# A nanobody against methionine–tRNA ligase subunit beta

The nanobody covered a patch of methionine–tRNA ligase subunit beta made of strands, neighbouring loops and part of a helix, where lysines and acidic residues surrounded a few nonpolar side chains.

Target sequence: MKEIIAFSDFEKLDMRVGKLIKVEDVPKTKKLYKIQVDIKDRQIQTVSSLKDYYTKEELEGKLIVVLINLKPTTFYGEKSEGMLLCAEHGDKCVLLTPEKSIELGAHIT

Starting nanobody: DVQLQASGGGSVQAGGSLRLSCVASQNIFTDYVSGWYRQVPGSQRERVALIYKELTDYAGSVEGRFTISRDNAKNSIYLQMNNLKPEDSAVYYCRAAELGTYWGQGTQVTVSS

Predicted structure:
């Protein structure tokens, strides 16, 4: 079990509803996509290990939850500016999505 | 329920042009990630063009020859296909997606040498 945290620790996370726009392979990798994500006030790039779980067609247009205030990092020369939230169990990875349509950039609370 | 209807396919000689149209039953192209896909029998469907707000993107094989556009007043997207090649022959489908994914019925494009 992870450490118990205060509510103020949760409030530090900047998580938003975003929309996946453009999905491309990351060259010389077998598992990575680079994805443009619209969060309303801007578009950010994420690099995510989703090839084993989703086709590009399945991802294009999908509403998701993205954490946008992690330190940016680089994977195989591609900048990742956010992390898509997934539920993982065994060899499954399933993206979290809002149950209903909601404005892009909506905060997660 | 959202329905998409694609049209404008046909036969043309290499070097010719065609314009595909896709009409939606509701005003969805303002917000949905939309585009055109094509499929040759026995192959996987491939994305040809995508439009979302001001962003457009194209498959490398059609870049410079095809143009996607949107008319929100007519609930429509279009694919202008110029300098057509026999390799462009396929069934073309329009698609729009957000929470749900919607496909038009196919429209056949045949390009002869």

All structures, and all verdicts on binding, came from computation rather than measurement. Numbering runs sequentially along each chain, not by an antibody scheme. Each round made substitutions in the parent, the best binder so far, and was compared with it.

## Round 1

The variant with tyrosine 52 to serine and aspartate 57 to asparagine showed greatly reduced predicted binding. In the parent's CDR2, Tyr52 lay against target Lys19, Ile21 and Asp38 and hydrogen-bonded to Asp38, while Asp57 formed a salt bridge with target Lys22. The variant could not be placed reliably, perhaps because it gave up both a ring and a charge.

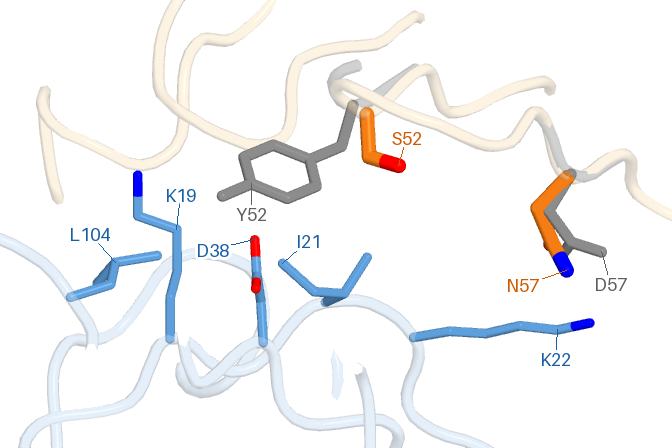
Serine 52 and asparagine 57 (orange) overlaid on the parent's pose and old side chains (gray), near target Lys19, Ile21, Lys22 and Asp38 (blue). The close-ups each come from a single predicted structure, whose polar contacts are dashed; only those that persist from model to model count as bonds in the text.

## Round 2

With tyrosine 52 to glutamate and leucine 99 to methionine, the binder was expected to bind far less tightly than the parent. No dependable pose emerged. Glutamate would bring negative charge toward target Asp38, and flexible methionine might fit less well where CDR3's Leu99 had touched target Leu63, Lys100 and Ser101.

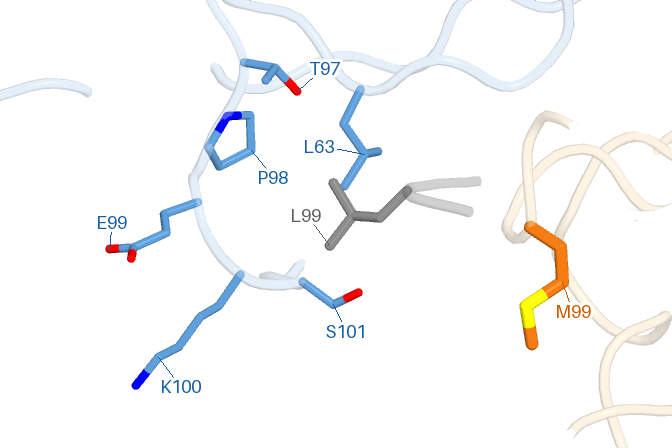
Leucine 99 to methionine, overlaid on the parent's pose, beside target Leu63, Lys100 and Ser101.

## Round 3

The form carrying tyrosine 32 to aspartate and valine 33 to isoleucine gripped the target far less tightly in the model. Its position was uncertain. In CDR1, Tyr32 had made no lasting target contact, but Val33 had nestled against target Lys19, Ile21 and Gly61. Isoleucine may have crowded that spot, or the loop may have needed the tyrosine for its shape.

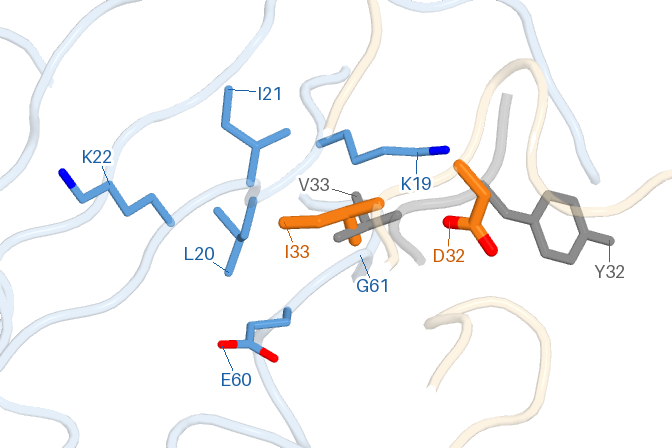
Tyrosine 32 to aspartate and valine 33 to isoleucine, near target Lys19, Ile21 and Gly61.

## Round 4

With aspartate 31 to arginine, tyrosine 32 to arginine and leucine 55 to tyrosine, predicted binding went down sharply. The parent's Asp31 had made a backbone hydrogen bond to target Lys19, and its Leu55 had rested on target Ile21. The variant found no settled pose; added positive charge near Lys19 was one plausible cause.

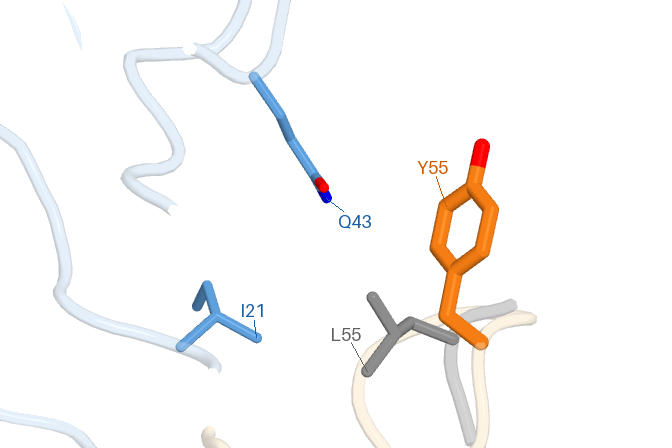
Leucine 55 to tyrosine, overlaid on the parent's pose, near target Ile21 and Gln43.

## Round 5

Aspartate 57 to glycine with leucine 99 to phenylalanine led to a predicted loss of affinity. Glycine removed the side chain that had paired with target Lys22, and phenylalanine put a rigid ring where leucine had met target Leu63. Without a trustworthy pose, the two effects could not be separated.

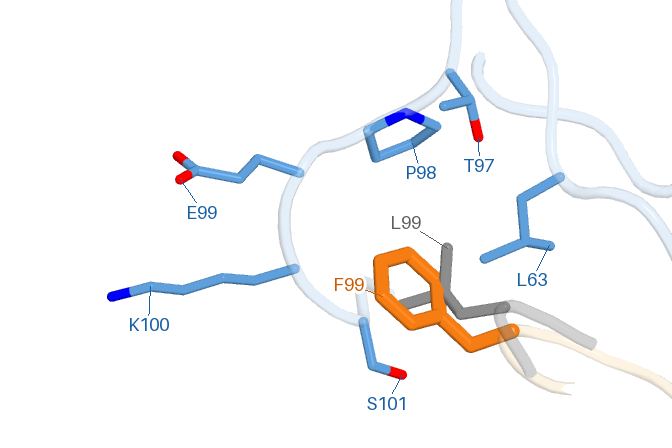
Leucine 99 to phenylalanine, beside target Leu63, Lys100 and Ser101.

## Round 6

The variant with lysine 53 to arginine, leucine 55 to tyrosine and aspartate 57 to glutamine showed reduced predicted binding. Binder Arg53 kept lysine's salt bridge to target Asp38, Tyr55 lay on target Lys22 instead of Ile21, and framework Arg47 gained packing against target Glu60. Binder Gln57 still touched Lys22 but could not form a salt bridge, which may have been the main cost.

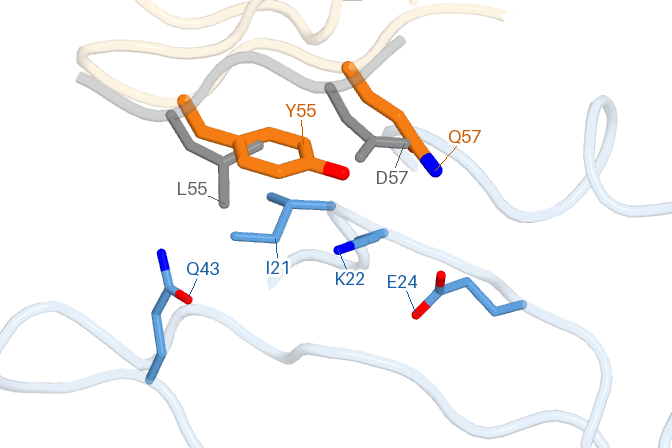
Leucine 55 to tyrosine and aspartate 57 to glutamine, near target Ile21 and Lys22.

## Round 7

With alanine 97 to glutamine, glutamate 98 to aspartate and glycine 100 to threonine, the binder was expected to bind less tightly than the parent. In CDR3, Gln97 pressed on target Gly61, which alanine had only grazed. Binder Asp98 kept the salt bridge to target Lys19 and contact with Leu63, but lost glutamate's packing on Lys19 and hydrogen bond to Ser101. Position 100 had no steady contact either way. Crowding, the shorter acid or a stiffer loop could each have contributed.

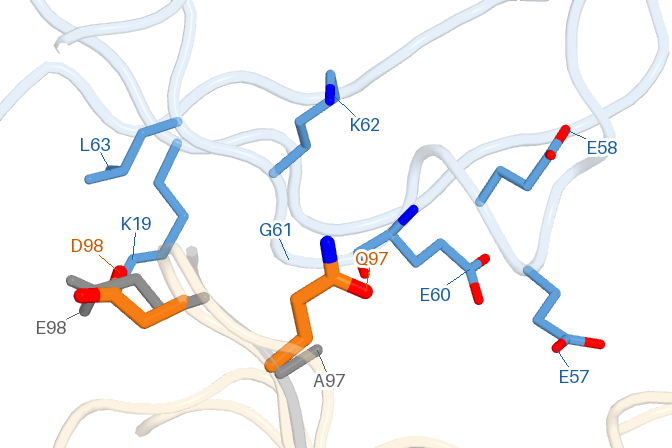
Alanine 97 to glutamine and glutamate 98 to aspartate, near target Lys19, Gly61 and Leu63.

## Round 8

The form carrying leucine 55 to valine, glutamate 98 to aspartate and threonine 101 to valine gripped the target more tightly in the model, and became the parent. The contacts did not explain the gain. Binder Val55 only brushed target Ile21 and Gln43, Asp98 retained just the Lys19 salt bridge, and position 101 still had no steady contact. Binder Leu99 also lost touch with target Ser101. Evidently the shorter acid was tolerable, which cast suspicion on the other substitutions of round 7.

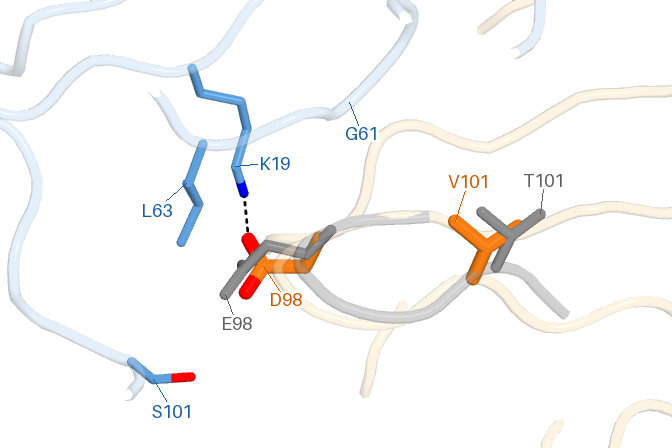
Glutamate 98 to aspartate and threonine 101 to valine, with target Lys19, Leu63 and Ser101.

## Round 9

With aspartate 31 to threonine and aspartate 98 to methionine, predicted binding fell steeply. No reliable pose remained. Both binder aspartates had engaged target Lys19: Asp31 by a backbone hydrogen bond, which another residue could in principle supply, and Asp98 by a salt bridge, which methionine could not.

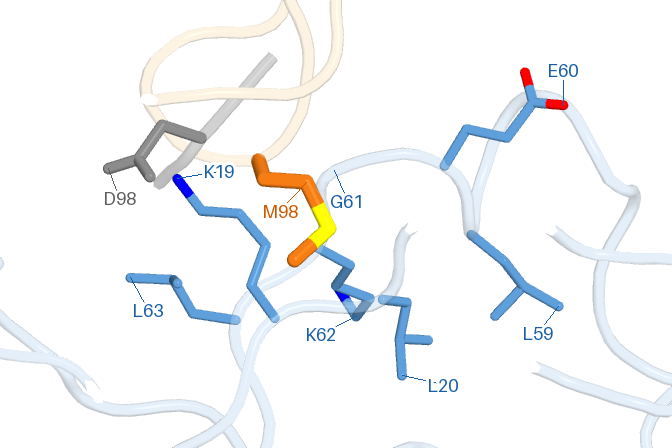
Aspartate 98 to methionine, overlaid on the parent's pose, near target Lys19 and Leu63.

## Round 10

Leucine 50 to tryptophan with tyrosine 52 to leucine led to a large predicted loss of affinity. The complex was poorly defined. Tryptophan may have been too bulky where CDR2's Leu50 had met target Glu60, and leucine at 52 lacked both the flat ring and the hydroxyl suited to target Asp38.

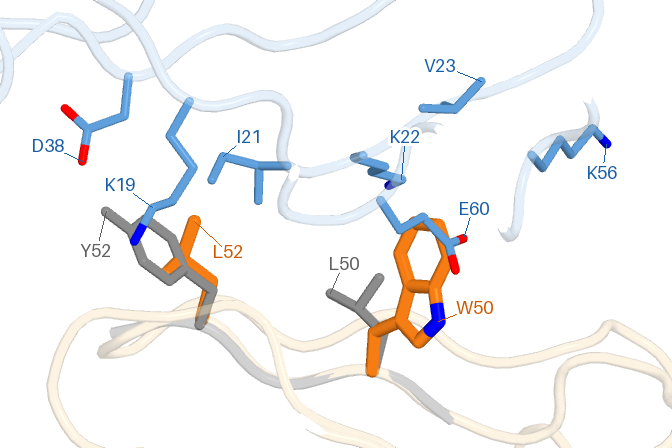
Leucine 50 to tryptophan and tyrosine 52 to leucine, overlaid on the parent's pose, near target Ile21, Asp38 and Glu60.

## Round 11

The variant with valine 33 to arginine, lysine 53 to tyrosine and aspartate 98 to glutamine showed greatly reduced predicted binding. It could not be positioned with confidence. It lacked the charges that had paired with target Asp38 and Lys19, and put a long, positive side chain where valine had fitted against Lys19 and Gly61. Any of these might have sufficed.

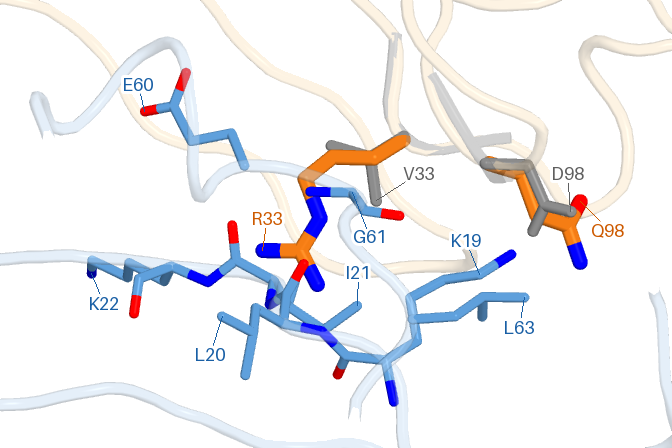
Valine 33 to arginine and aspartate 98 to glutamine, overlaid on the parent's pose, near target Lys19 and Gly61.

## Round 12

With leucine 50 to isoleucine and aspartate 98 to asparagine, the binder was expected to bind far less tightly than the parent. Both substitutions preserved size, yet no stable placement emerged. Asparagine lacked the charge to pair with target Lys19, a likely cause, though isoleucine's different branching beside target Glu60 could also have mattered.

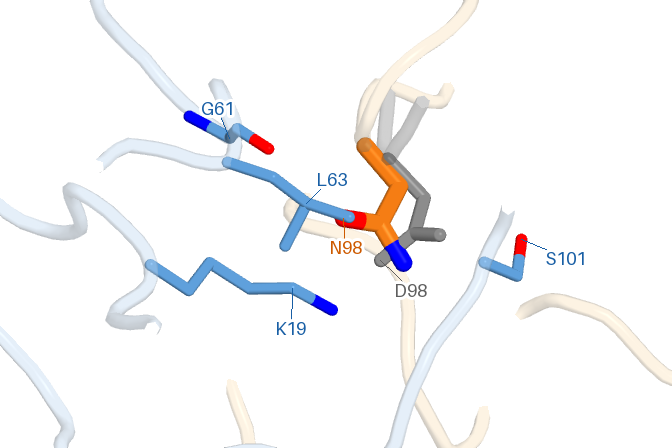
Aspartate 98 to asparagine, overlaid on the parent's pose, near target Lys19 and Leu63.

## Round 13

The form carrying tyrosine 52 to methionine and alanine 97 to threonine gripped the target far less tightly in the model. Its pose was unresolved. Methionine could not reproduce tyrosine's hydrogen bond to target Asp38, and threonine added bulk where alanine had skimmed target Glu60 and Gly61. Serine, glutamate, leucine and methionine at 52 had all accompanied large losses, although never alone.

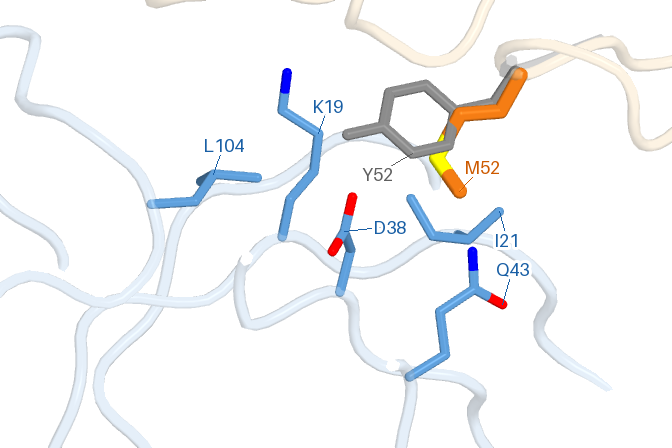
Tyrosine 52 to methionine, overlaid on the parent's pose, near target Lys19, Ile21 and Asp38.

## Round 14

With aspartate 31 to threonine and serine 34 to alanine, predicted binding went up, and this variant became the parent. Binder Thr31 kept the backbone hydrogen bond to target Lys19, and position 34 had no steady target contact before or after. The contacts left the gain unexplained, though alanine might have suited the binder's own fold. Tolerance of Thr31 here pointed to Met98 as the likelier problem in round 9.

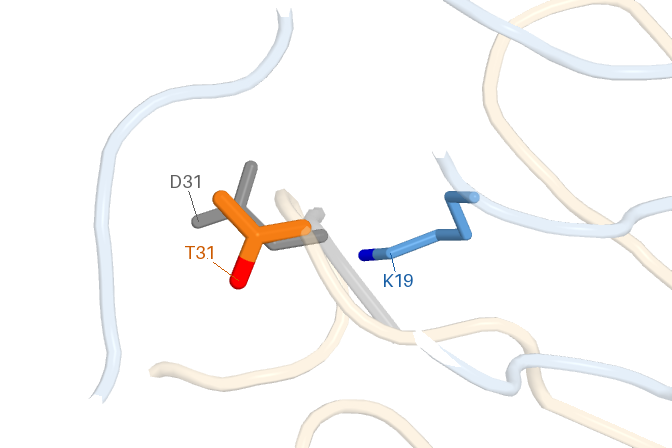
Aspartate 31 to threonine, beside target Lys19.

## Round 15

Tyrosine 32 to alanine with alanine 97 to aspartate led to a large predicted loss of affinity. No convincing pose was found. The parent's Ala97 sat against target Gly61, where aspartate would add bulk and a negative charge near Glu60. Binder Tyr32 had only grazed target Lys19, so any cost of removing it was probably structural.

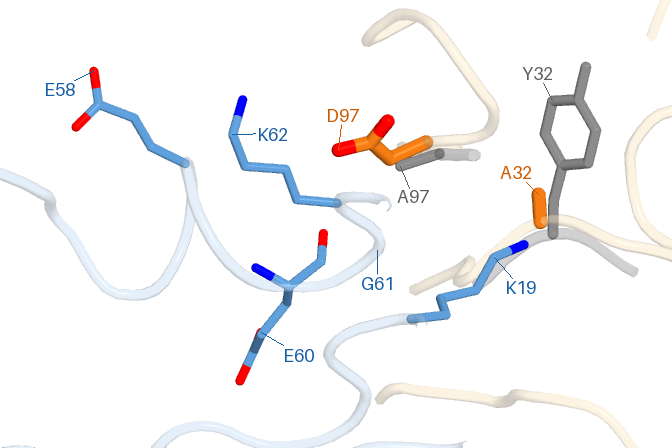
Tyrosine 32 to alanine and alanine 97 to aspartate, near target Lys19, Glu60 and Gly61.

## Round 16

The variant with valine 33 to isoleucine, alanine 97 to leucine and leucine 99 to glycine showed greatly reduced predicted binding. Its placement was unreliable. Binder Val33 and Ala97 had both touched target Gly61; glycine lets a partner approach closely, so enlarging them may have pushed the surfaces apart. Binder Gly99 also had no side chain to cover target Leu63 and Lys100.

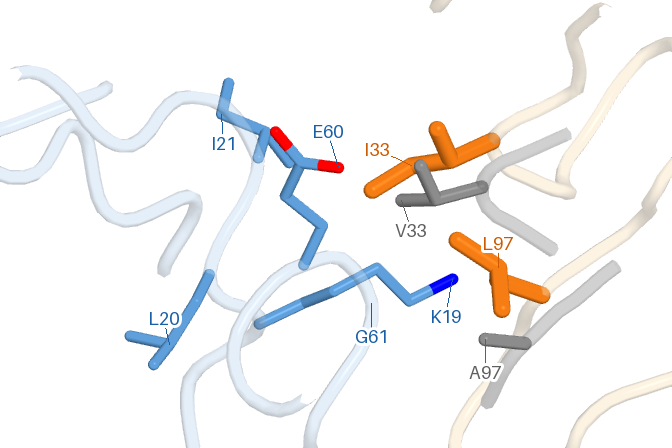
Valine 33 to isoleucine and alanine 97 to leucine, near target Lys19, Ile21 and Gly61.

## Round 17

With threonine 31 to phenylalanine, tyrosine 32 to tryptophan and arginine 95 to aspartate, the binder was expected to bind far less tightly than the parent. No clear pose resulted. CDR3's Arg95 had hydrogen-bonded to the backbone of target Glu57 and Glu60. Aspartate could not donate those bonds and would probably be repelled there, while larger CDR1 side chains may have disturbed the approach to target Lys19.

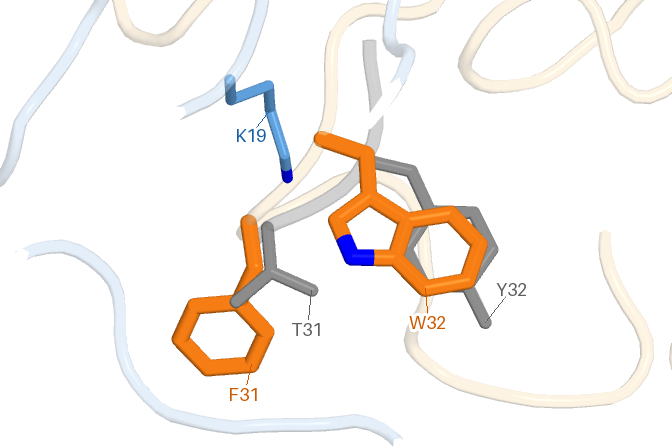
Threonine 31 to phenylalanine and tyrosine 32 to tryptophan, overlaid on the parent's pose, beside target Lys19.

## Round 18

The form carrying aspartate 98 to asparagine and leucine 99 to tryptophan gripped the target far less tightly in the model. The pose was again uncertain. Asparagine removed the charge facing target Lys19, and tryptophan may have overfilled leucine's place against target Leu63 and Lys100. Every variant with a neutral residue at 98 had fared much worse.

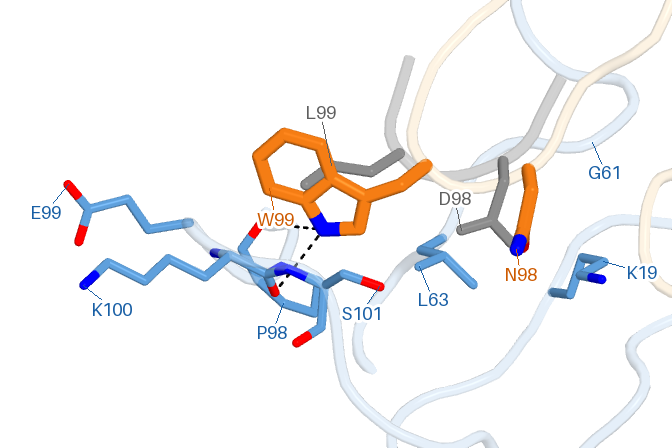
Aspartate 98 to asparagine and leucine 99 to tryptophan, near target Lys19, Leu63 and Lys100.

## Round 19

With lysine 53 to arginine and glycine 100 to aspartate, predicted binding rose, and both substitutions were kept. Binder Arg53 maintained the salt bridge to target Asp38, while Asp100, like glycine, had no steady target contact. Arginine's broad charged group might have paired better with the acid, but the contacts showed no change and neither substitution was tested alone. The result also suggested that round 6 had suffered from its changes at 55 or 57.

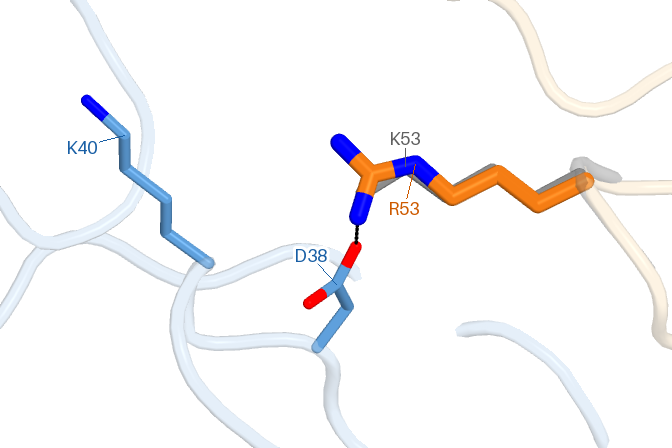
Lysine 53 to arginine, near target Asp38 and Lys40.

## The final design

The round 19 variant was the best overall, with a confidently modelled interface and far better predicted binding than the start. It carried Thr31, Ala34, Arg53, Val55, Asp98, Asp100 and Val101 from rounds 8, 14 and 19.

Final nanobody: DVQLQASGGGSVQAGGSLRLSCVASQNIFTTYVAGWYRQVPGSQRERVALIYREVTDYAGSVEGRFTISRDNAKNSIYLQMNNLKPEDSAVYYCRAADLDVYWGQGTQVTVSS

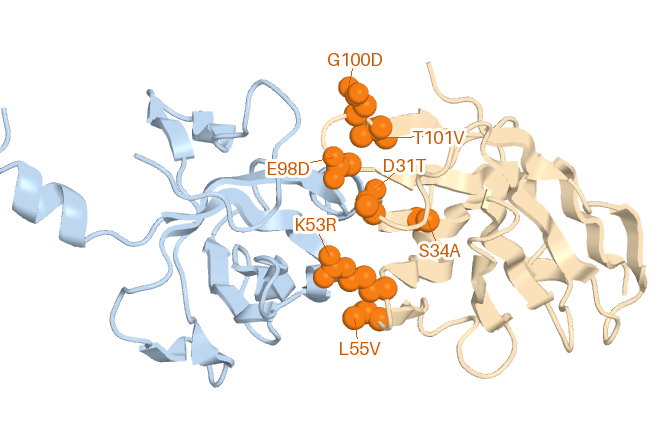
The final complex, with the target pale blue, the binder pale orange and side chains that differ from the start as orange spheres.

## What this target wants

The predictions favored matched charges: an acid at binder position 98 for target Lys19, Asp57 for target Lys22, and a base at 53 for target Asp38. Target Glu57 and Glu60 were met by the binder's Arg95 and by framework residues. In the final model, Arg45 paired with Glu57, Arg47 and Tyr37 bonded to Glu60, and Trp103 lay against Glu57, though those framework positions were never varied.

Between the charges, the predictions favored a close fit. Binder Tyr52 supplied a ring for target Lys19 and Ile21 and a hydrogen bond to Asp38. Small Val33 and Ala97 suited target Gly61, Leu50 covered Ile21 and Glu60, and Leu99 covered Leu63 and Lys100.

The changes to avoid were neutralizing binder positions 57 or 98, reversing the charge at 95, enlarging 33 or 97, and replacing Tyr32, Leu50, Tyr52 or Leu99. Because substitutions always came in groups, these remain inferences. The predicted gains came from variants that preserved the salt bridges and paired modest interface substitutions with a change at a position lacking steady target contact.